Engineer: The target is ribonuclease VapC, from bacteria.

Target sequence: MFLVDTNVVSELIRPRPHLPVVRRLLSIDPALLFASEITRYELRFGAAIHPRSQDIWSRVESEILPLPTWLPVDEDVSLATADLCALLRKSGKPIEMPDALLAATARVHDLVLVTRNVRHFQNVPALAVENWFSGE

Starting nanobody: EVQLVESGGGQVETGGSLRLSCQASGSTSNIILMAWFRQRPGKEREFVATISFTGDKITYGSSVKGRFTISRDNAKSTVYLQMNSLKPEDTAVYYCYAHAKGRKSWGQGTQVTVSS

The predicted pose of the binder on its target:
């Protein structure tokens, strides 16, 4: 069961996509694919700043938003995010809050985080991370 | 922990209808989604339908879209699968599935048999 980040799902609408990633996204049972609402924020923001914002957002709505189950930033996730940020700051290896939010969501829901930015999560305890772009 | 109990399976002729139920019990307040899977004889388990409890998303497998309808009782942690226009290839054990914050639960399954 997988939690995918913005870069991974954005391949579904990229002009020249990484085809192995797209095939894998579309092959996973819909009950086993998840995304955080922070990823919805990032998709909306990316479209909103683009010159063709309405066209980009229309493609996001049709190709990306229907695919995963969207996980809220609820109390459990918010508290776990704060605890993770504090833990890593105290160890001298701080994490940016958006990355901590993804990591905490994955830990709360027992999901494998799928990201290109594996190094961002290297110090997060009890987190399984995969990079679907590697090996091609 | 979430316990799942399926019911409503049975034997029906081609073109017939059945309605499956799955009732969740235990720690049901944390359920994120419920789904139906099926396993046909000699095949791997395959996705049938899902309904999310966060954002009201419904998705169907391509082989059942337009014939099957998933729904839930908002007051109870129960989901239904209405199966119409049944075909012999729909013969399978149907499993209820629930995802609840790091917990995955499967029902024991209910047999659906569609005769020619």
């Amino acid at each position: 069961m997988f939690l995918v980040d913005t870069n991974v799902v954005s391949e579904l609408i990229r002009p020249r996509p990484h085809l192995p990633v797209v095939r894998r996204l579309l092959s996973i049972d819909p009950a086993l694919l998840f995304a955080s609402e922070i990823t919805r924020y990032e998709l909306r923001f990316g479209a909103a700043i683009h010159p063709r914002s309405q066209d980009i957002w229309s493609r996001v709505e049709s190709e990306i938003l229907p695919l995963p189950t969207w996980l809220p930033v609820d109390e459990d996730v918010s508290l776990a995010t704060a605890d993770l940020c504090a833990l890593l700051r105290k160890s001298g290896k701080p994490i940016e809050m958006p990355d901590a939010l993804l990591a905490a969501t994955a830990r709360v829901h027992d999901l494998v985080l799928v990201t290109r930015n594996v190094r961002h999560f290297q110090n997060v305890p009890a987190l399984a991370v995969e990079n679907w772009f590697s090996g091609e | 922990e979430v316990q799942l109990v399926e019911s409503g399976g049975g034997q029906v002729e081609t073109g017939g209808s059945l309605r499956l139920s799955c009732q969740a019990s235990g720690s049901t307040s944390n359920i994120i989604l419920m789904a139906w899977f099926r396993q046909r004889p000699g095949k791997e388990r395959e996705f049938v339908a899902t309904i999310s409890f966060t954002g009201d998303k419904i998705t169907y497998g391509s082989s059942v879209k337009g014939r099957f309808t998933i729904s839930r009782d908002n007051a109870k942690s129960t989901v239904y699968l209405q199966m119409n226009s049944l075909k012999p290839e729909d013969t399978a054990v149907y499993y209820c599935y629930a995802h609840a914050k790091g917990r995955k639960s499967w029902g024991q399954g209910t047999q659906v048999t569609v005769s020619s």

Analyst: All structures and binding effects here are computed, so experiments might show something different.

Engineer: Numbering each chain sequentially, classify the predicted effect of the binder edit Tyr97Glu on affinity: enhancing, neutral or detrimental?

Analyst: Detrimental. Tyr97, in CDR3, grazes the target's Met1 and Leu32, while the mutant has no reliable pose. A charge probably suits those nonpolar neighbors poorly.

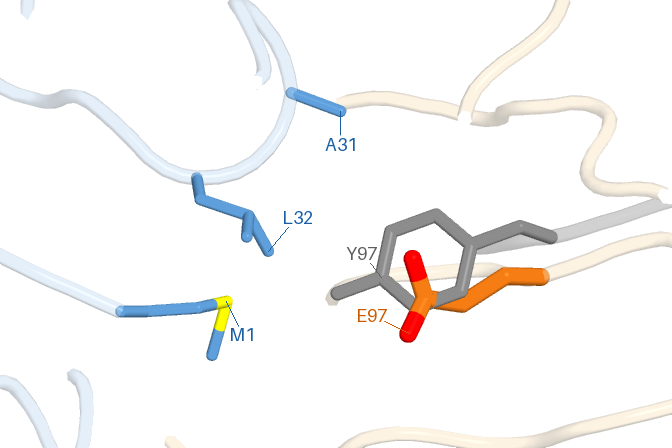
Tyr97Glu near target Met1, Ala31 and Leu32, with the old side chain gray, the new one orange and target residues blue. Throughout, dashed lines are the polar contacts of just the one model drawn; some don't hold up in repeat predictions, and the text doesn't count them.

Engineer: I'm curious whether Leu33Tyr, Ser52Thr and Gly102Glu leave the target bound more firmly than the baseline does.

Analyst: No, far less firmly, the prediction says. CDR1's Leu33 rests against the target's Ala31, Phe34 and Thr69. The binder's Ser52 brushes target Thr69, and its Gly102 skims target Val108, His109 and Asp110. Each replacement is larger, so crowding is possible, but the mutant's placement is uncertain and no edit can be singled out.

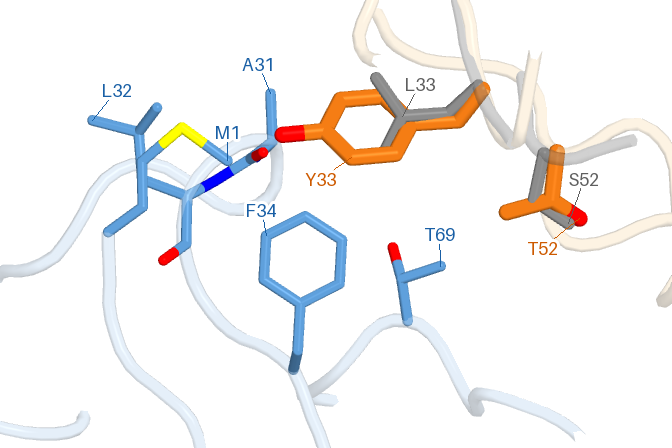
Leu33Tyr and Ser52Thr, overlaid on the earlier pose, near target Ala31, Phe34 and Thr69.

Engineer: Is the mutant with Ile32Ser, Leu33Ile and Thr59Leu predicted to be the better binder?

Analyst: No, predicted far worse, with no dependable pose. Besides reshaping binder position 33, it replaces CDR1's Ile32, which lies against target His109, and CDR2's Thr59, which meets target Pro30. Serine offers less nonpolar surface and leucine needs more room than threonine; either might contribute.

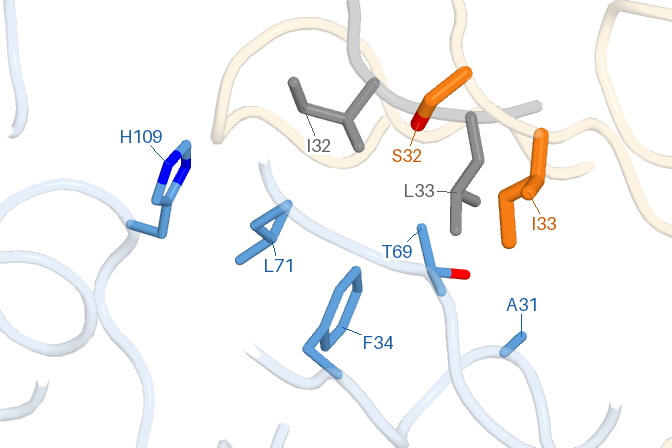
Leu33Ile and Ile32Ser near target Ala31, Phe34, Thr69 and His109.

Engineer: How would you classify the predicted effect of Leu33Lys alone?

Analyst: Detrimental. Leucine fits against the largely nonpolar patch of target Ala31, Phe34 and Thr69, whereas the mutant cannot be placed with confidence. Lysine likely brings a charge where nothing balances it.

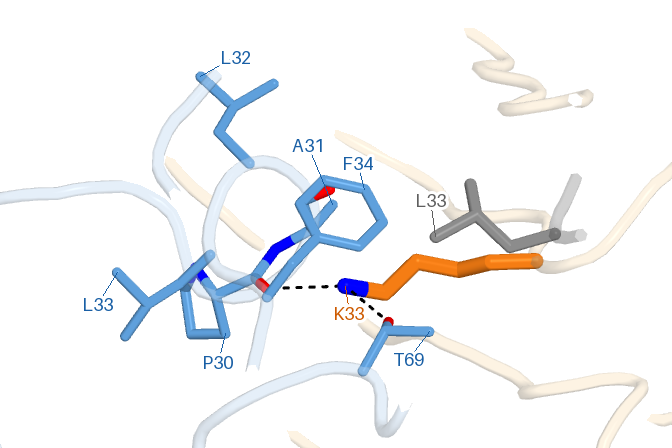
Leu33Lys near target Ala31, Phe34 and Thr69.

Engineer: Does His99Tyr leave the target more firmly bound in the model?

Analyst: No, less firmly. CDR3's His99 nestles against target Met1 and Phe34, and no trustworthy pose emerges with tyrosine. The larger ring may not fit there.

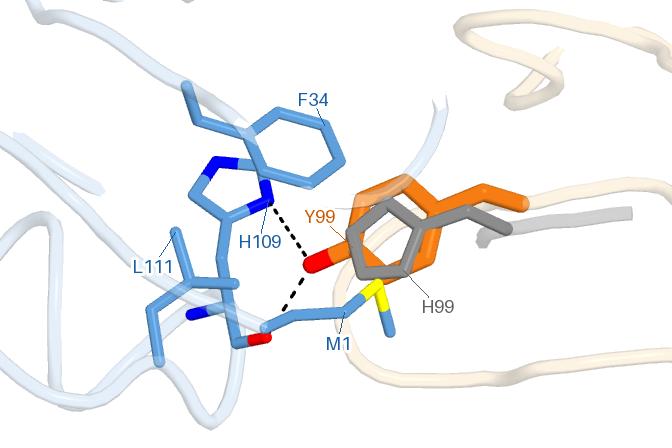
His99Tyr near target Met1, Phe34 and His109.

Engineer: Are Ile32Val, Leu33Ile and Gly55Asp predicted to make a better binder?

Analyst: No, a comparable one, so the baseline stays. The binder's Val32 only grazes target His109 and nearby residues. Its Ile33 keeps target Ala31 and Thr69 but loses Phe34, and CDR2 position 55 makes no lasting contact either way. Modest aliphatic swaps in CDR1 seem tolerable, so Leu33Ile alone probably doesn't explain the earlier large drop.

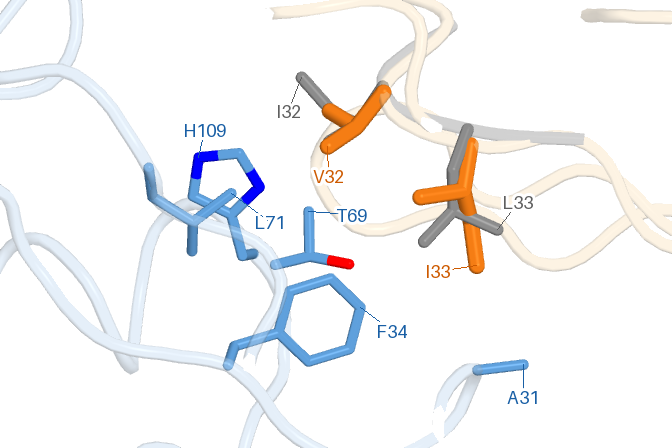
Leu33Ile and Ile32Val near target Ala31, Phe34, Thr69 and His109.

Engineer: Classify the expected effect of Lys57Phe, Tyr97Phe and Gly102Ala.

Analyst: Strongly detrimental, and the pose is unresolved. CDR2's Lys57 hydrogen-bonds to the target backbone at Pro66, Leu67 and Pro68, which a phenylalanine side chain cannot do. That is a plausible cause, though the two lightly touching CDR3 positions change as well.

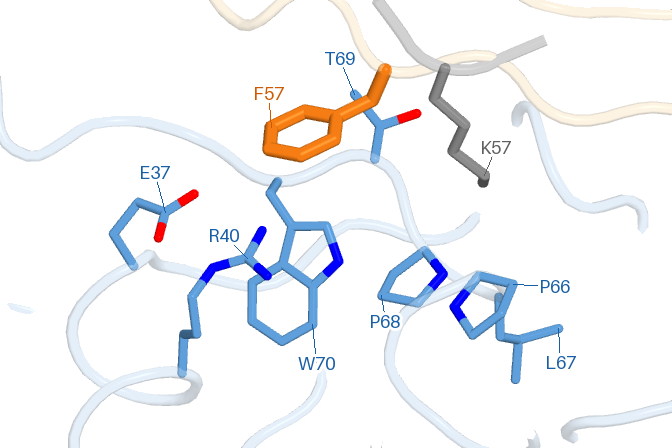
Lys57Phe near target Pro66, Leu67 and Pro68.

Engineer: I'd like your view on whether Thr54Ile gives a firmer predicted hold.

Analyst: Yes, firmer, and this mutant becomes the baseline. CDR2's Thr54 hardly reaches target Trp70, while isoleucine settles against target Pro72, whose nonpolar ring likely suits it. Elsewhere, the binder's His99 gains packing and a hydrogen bond with target His109.

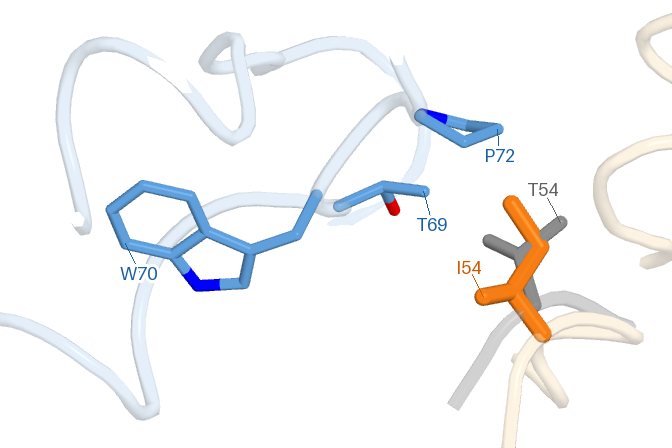
Thr54Ile near target Thr69, Trp70 and Pro72.

Engineer: Is the Lys57Arg, Ile58Lys and Gly102Pro mutant predicted to bind better?

Analyst: Yes, predicted better, and all three carry forward. In this baseline, the binder's Lys57 bonds to the target backbone at Pro66; arginine, with its broader donor group, also reaches Pro68. Binder position 58 has no stable contact before or after. Proline gives up Gly102's backbone hydrogen bond with target Val108 but may stiffen CDR3, and framework Phe37 gains contact with target Leu32. The credit cannot be divided.

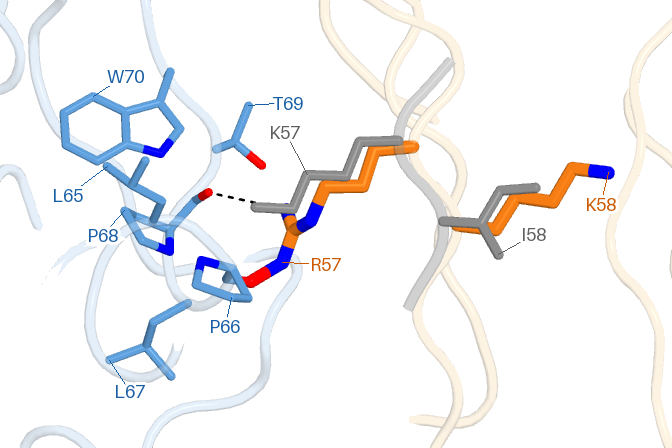
Lys57Arg and Ile58Lys near target Pro66, Leu67 and Pro68.

Engineer: Are Asn30Arg, Ile32Val and Asp56Gly together predicted to be enhancing, neutral or detrimental?

Analyst: Enhancing, and they join the baseline. CDR1's Asn30 has no steady partner, but arginine forms a salt bridge with target Asp76. That may outweigh a looser touch on target His109 from binder Val32 and the loss of binder Tyr97's packing against target Met1. Binder position 56 stays out of regular contact. None of the edits is tested alone.

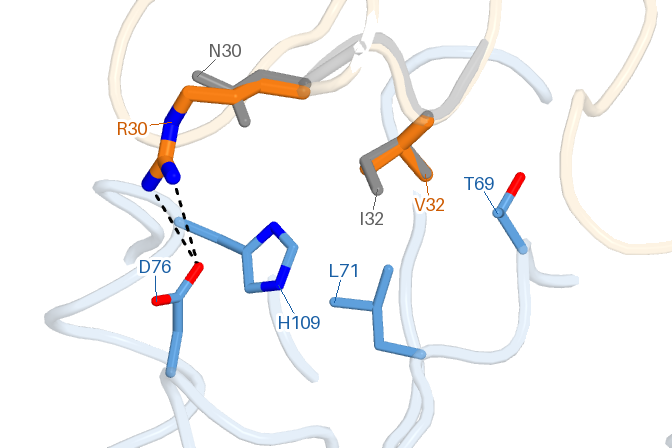
Ile32Val and Asn30Arg near target Leu71, Asp76 and His109.

Engineer: Would Phe53Leu be expected to hold the target more firmly?

Analyst: No, less firmly. Neither side chain at this CDR2 position touches the target consistently, so the contacts don't explain the drop.

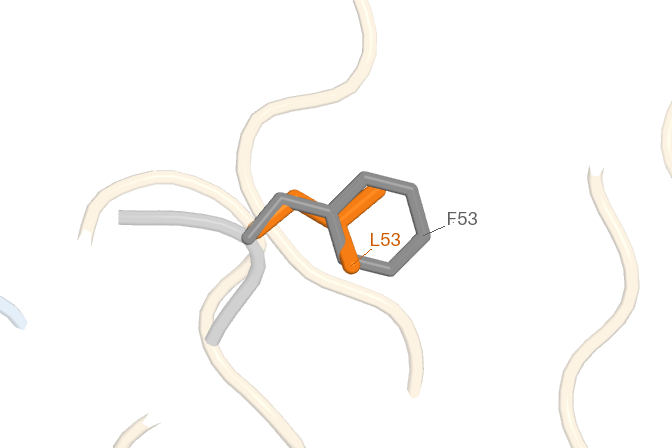
Phe53Leu, with no target residue close enough to draw.

Engineer: Is the Arg57Phe, His99Phe and Lys101His mutant the better predicted binder?

Analyst: No, predicted far worse, without a credible pose. CDR3's Lys101 forms salt bridges with target Asp74 and Asp76, which a mostly neutral histidine would struggle to keep. Phenylalanine cannot reproduce binder His99's hydrogen bond to target His109. The binder's Arg57 only brushes target Pro66 in this baseline, but any of the edits could contribute.

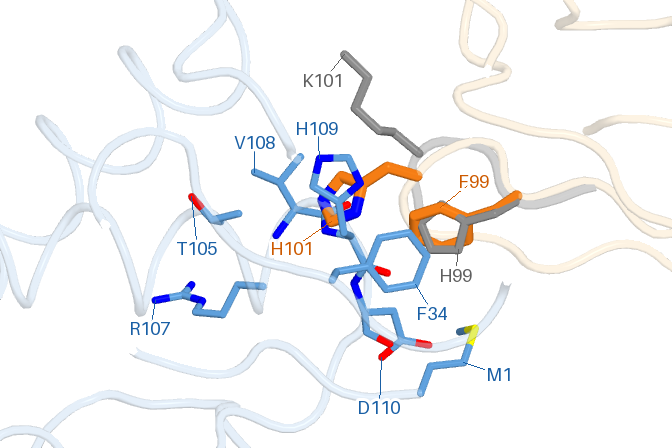
His99Phe and Lys101His, overlaid on the earlier pose, near target Phe34, Val108 and His109.

Engineer: Classify the modelled effect of Arg30Tyr, Val32Ile and Lys101Asp.

Analyst: Strongly detrimental, again with no settled pose. The binder loses both positive side chains facing target Asp74 and Asp76, and gains an aspartate that may repel them. Val32Ile merely restores the starting residue, so it seems the less likely cause.

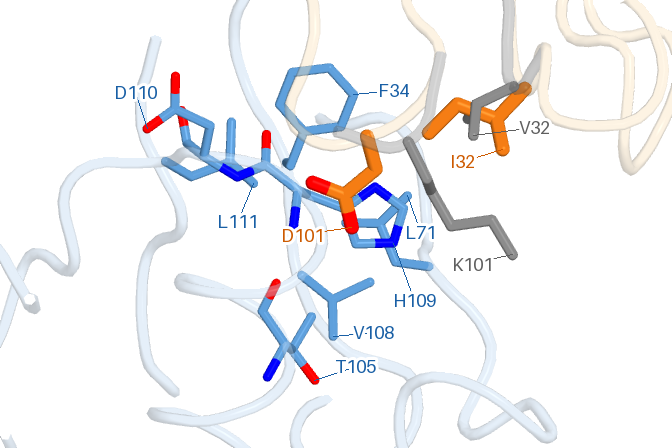
Lys101Asp and Val32Ile, overlaid on the earlier pose, near target Leu71, Val108 and His109.

Engineer: I'm curious whether Leu33Val, Gly55Asp and Lys104Arg tighten the predicted hold.

Analyst: Yes, they do, and they enter the baseline. CDR3's Lys104 lies against target Met1 here; arginine keeps that and adds packing, a salt bridge and a hydrogen bond to the backbone at target Asp110. This plausibly offsets binder Val33 only skimming target Ala31 and Thr69, and binder Lys101 losing target Val108. The binder's Asp55 finds no steady partner. The gain belongs to the set.

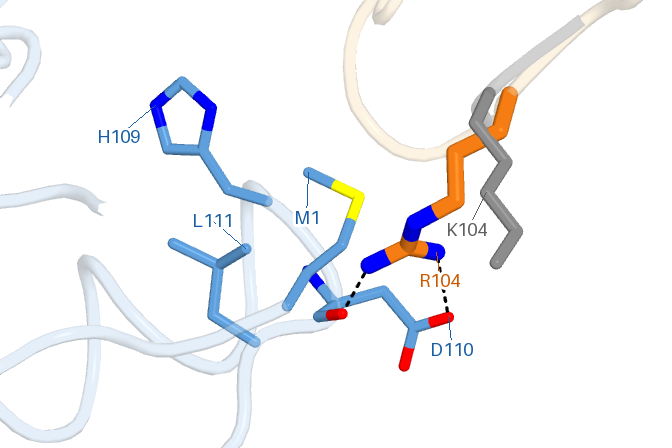
Lys104Arg near target Met1, His109 and Asp110.

Engineer: Are Arg30Tyr, Tyr97His and Pro102Tyr predicted to give a better binder?

Analyst: No, a far worse one. The binder's Tyr102 packs against target Val108 and bonds to its backbone, and His97 trades target Leu32 for Met1. However, binder position 30 loses its salt bridge to target Asp76. Binder Ile54 also leaves target Pro72, framework Phe37 leaves target Asp29, and binder His99's bond shifts to the backbone of target His109. The losses seem to outweigh the new contacts.

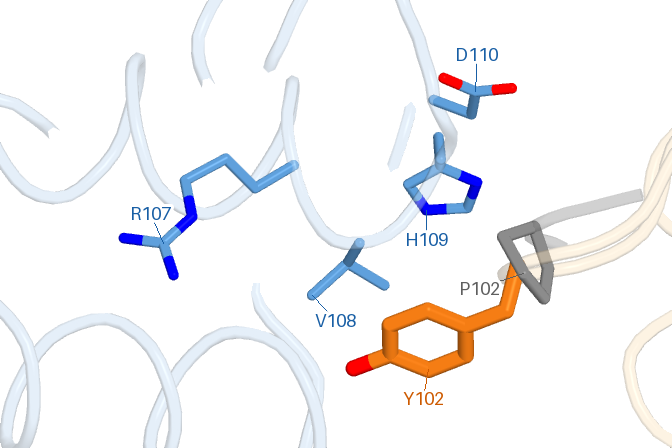
Pro102Tyr near target Val108, His109 and Asp110.

Engineer: Which design comes out best overall?

Analyst: The baseline reached with Leu33Val, Gly55Asp and Lys104Arg. It also carries Asn30Arg, Ile32Val, Thr54Ile, Asp56Gly, Lys57Arg, Ile58Lys and Gly102Pro. It is predicted to bind far better than the start, with a confidently modelled interface.

Final sequence: EVQLVESGGGQVETGGSLRLSCQASGSTSRIVVMAWFRQRPGKEREFVATISFIDGRKTYGSSVKGRFTISRDNAKSTVYLQMNSLKPEDTAVYYCYAHAKPRRSWGQGTQVTVSS

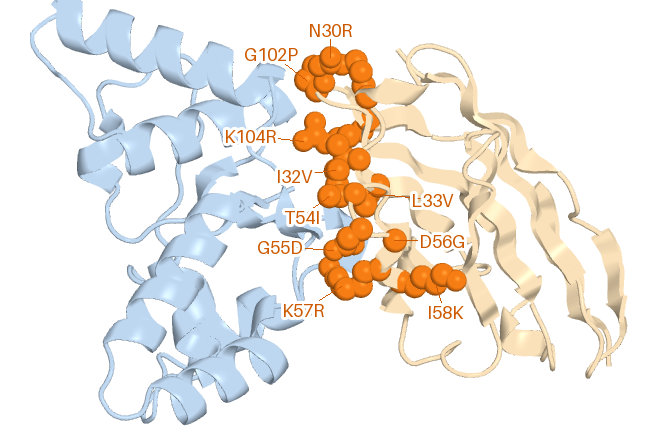
The final complex, with the target pale blue, the binder pale orange and side chains that differ from the start as orange spheres.

Engineer: What does this target want from a binder?

Analyst: The predictions favor positive side chains facing its acidic residues: binder Arg30 and Lys101 at target Asp76, Lys101 also at Asp74, and Arg104 at Asp110. They also favor a long hydrogen-bond donor at binder position 57 for the target backbone around Pro66 and Pro68, and histidine at binder position 99, among target Met1, Phe34 and His109.

Packing supplies the rest. Binder Ile54 meets target Pro72, and binder Tyr97 meets target Leu32. The binder's Phe37, Phe47, Thr50 and Thr59 cover the target from Asp29 to Ala31, while modest aliphatic side chains suffice at binder positions 32 and 33.

On the binder, the predictions argue against lysine at 33, glutamate at 97, tyrosine at 99 and leucine at 53. Removing the positive charge at 30, 57 or 101 also looks unfavorable, though that evidence comes only from combined edits.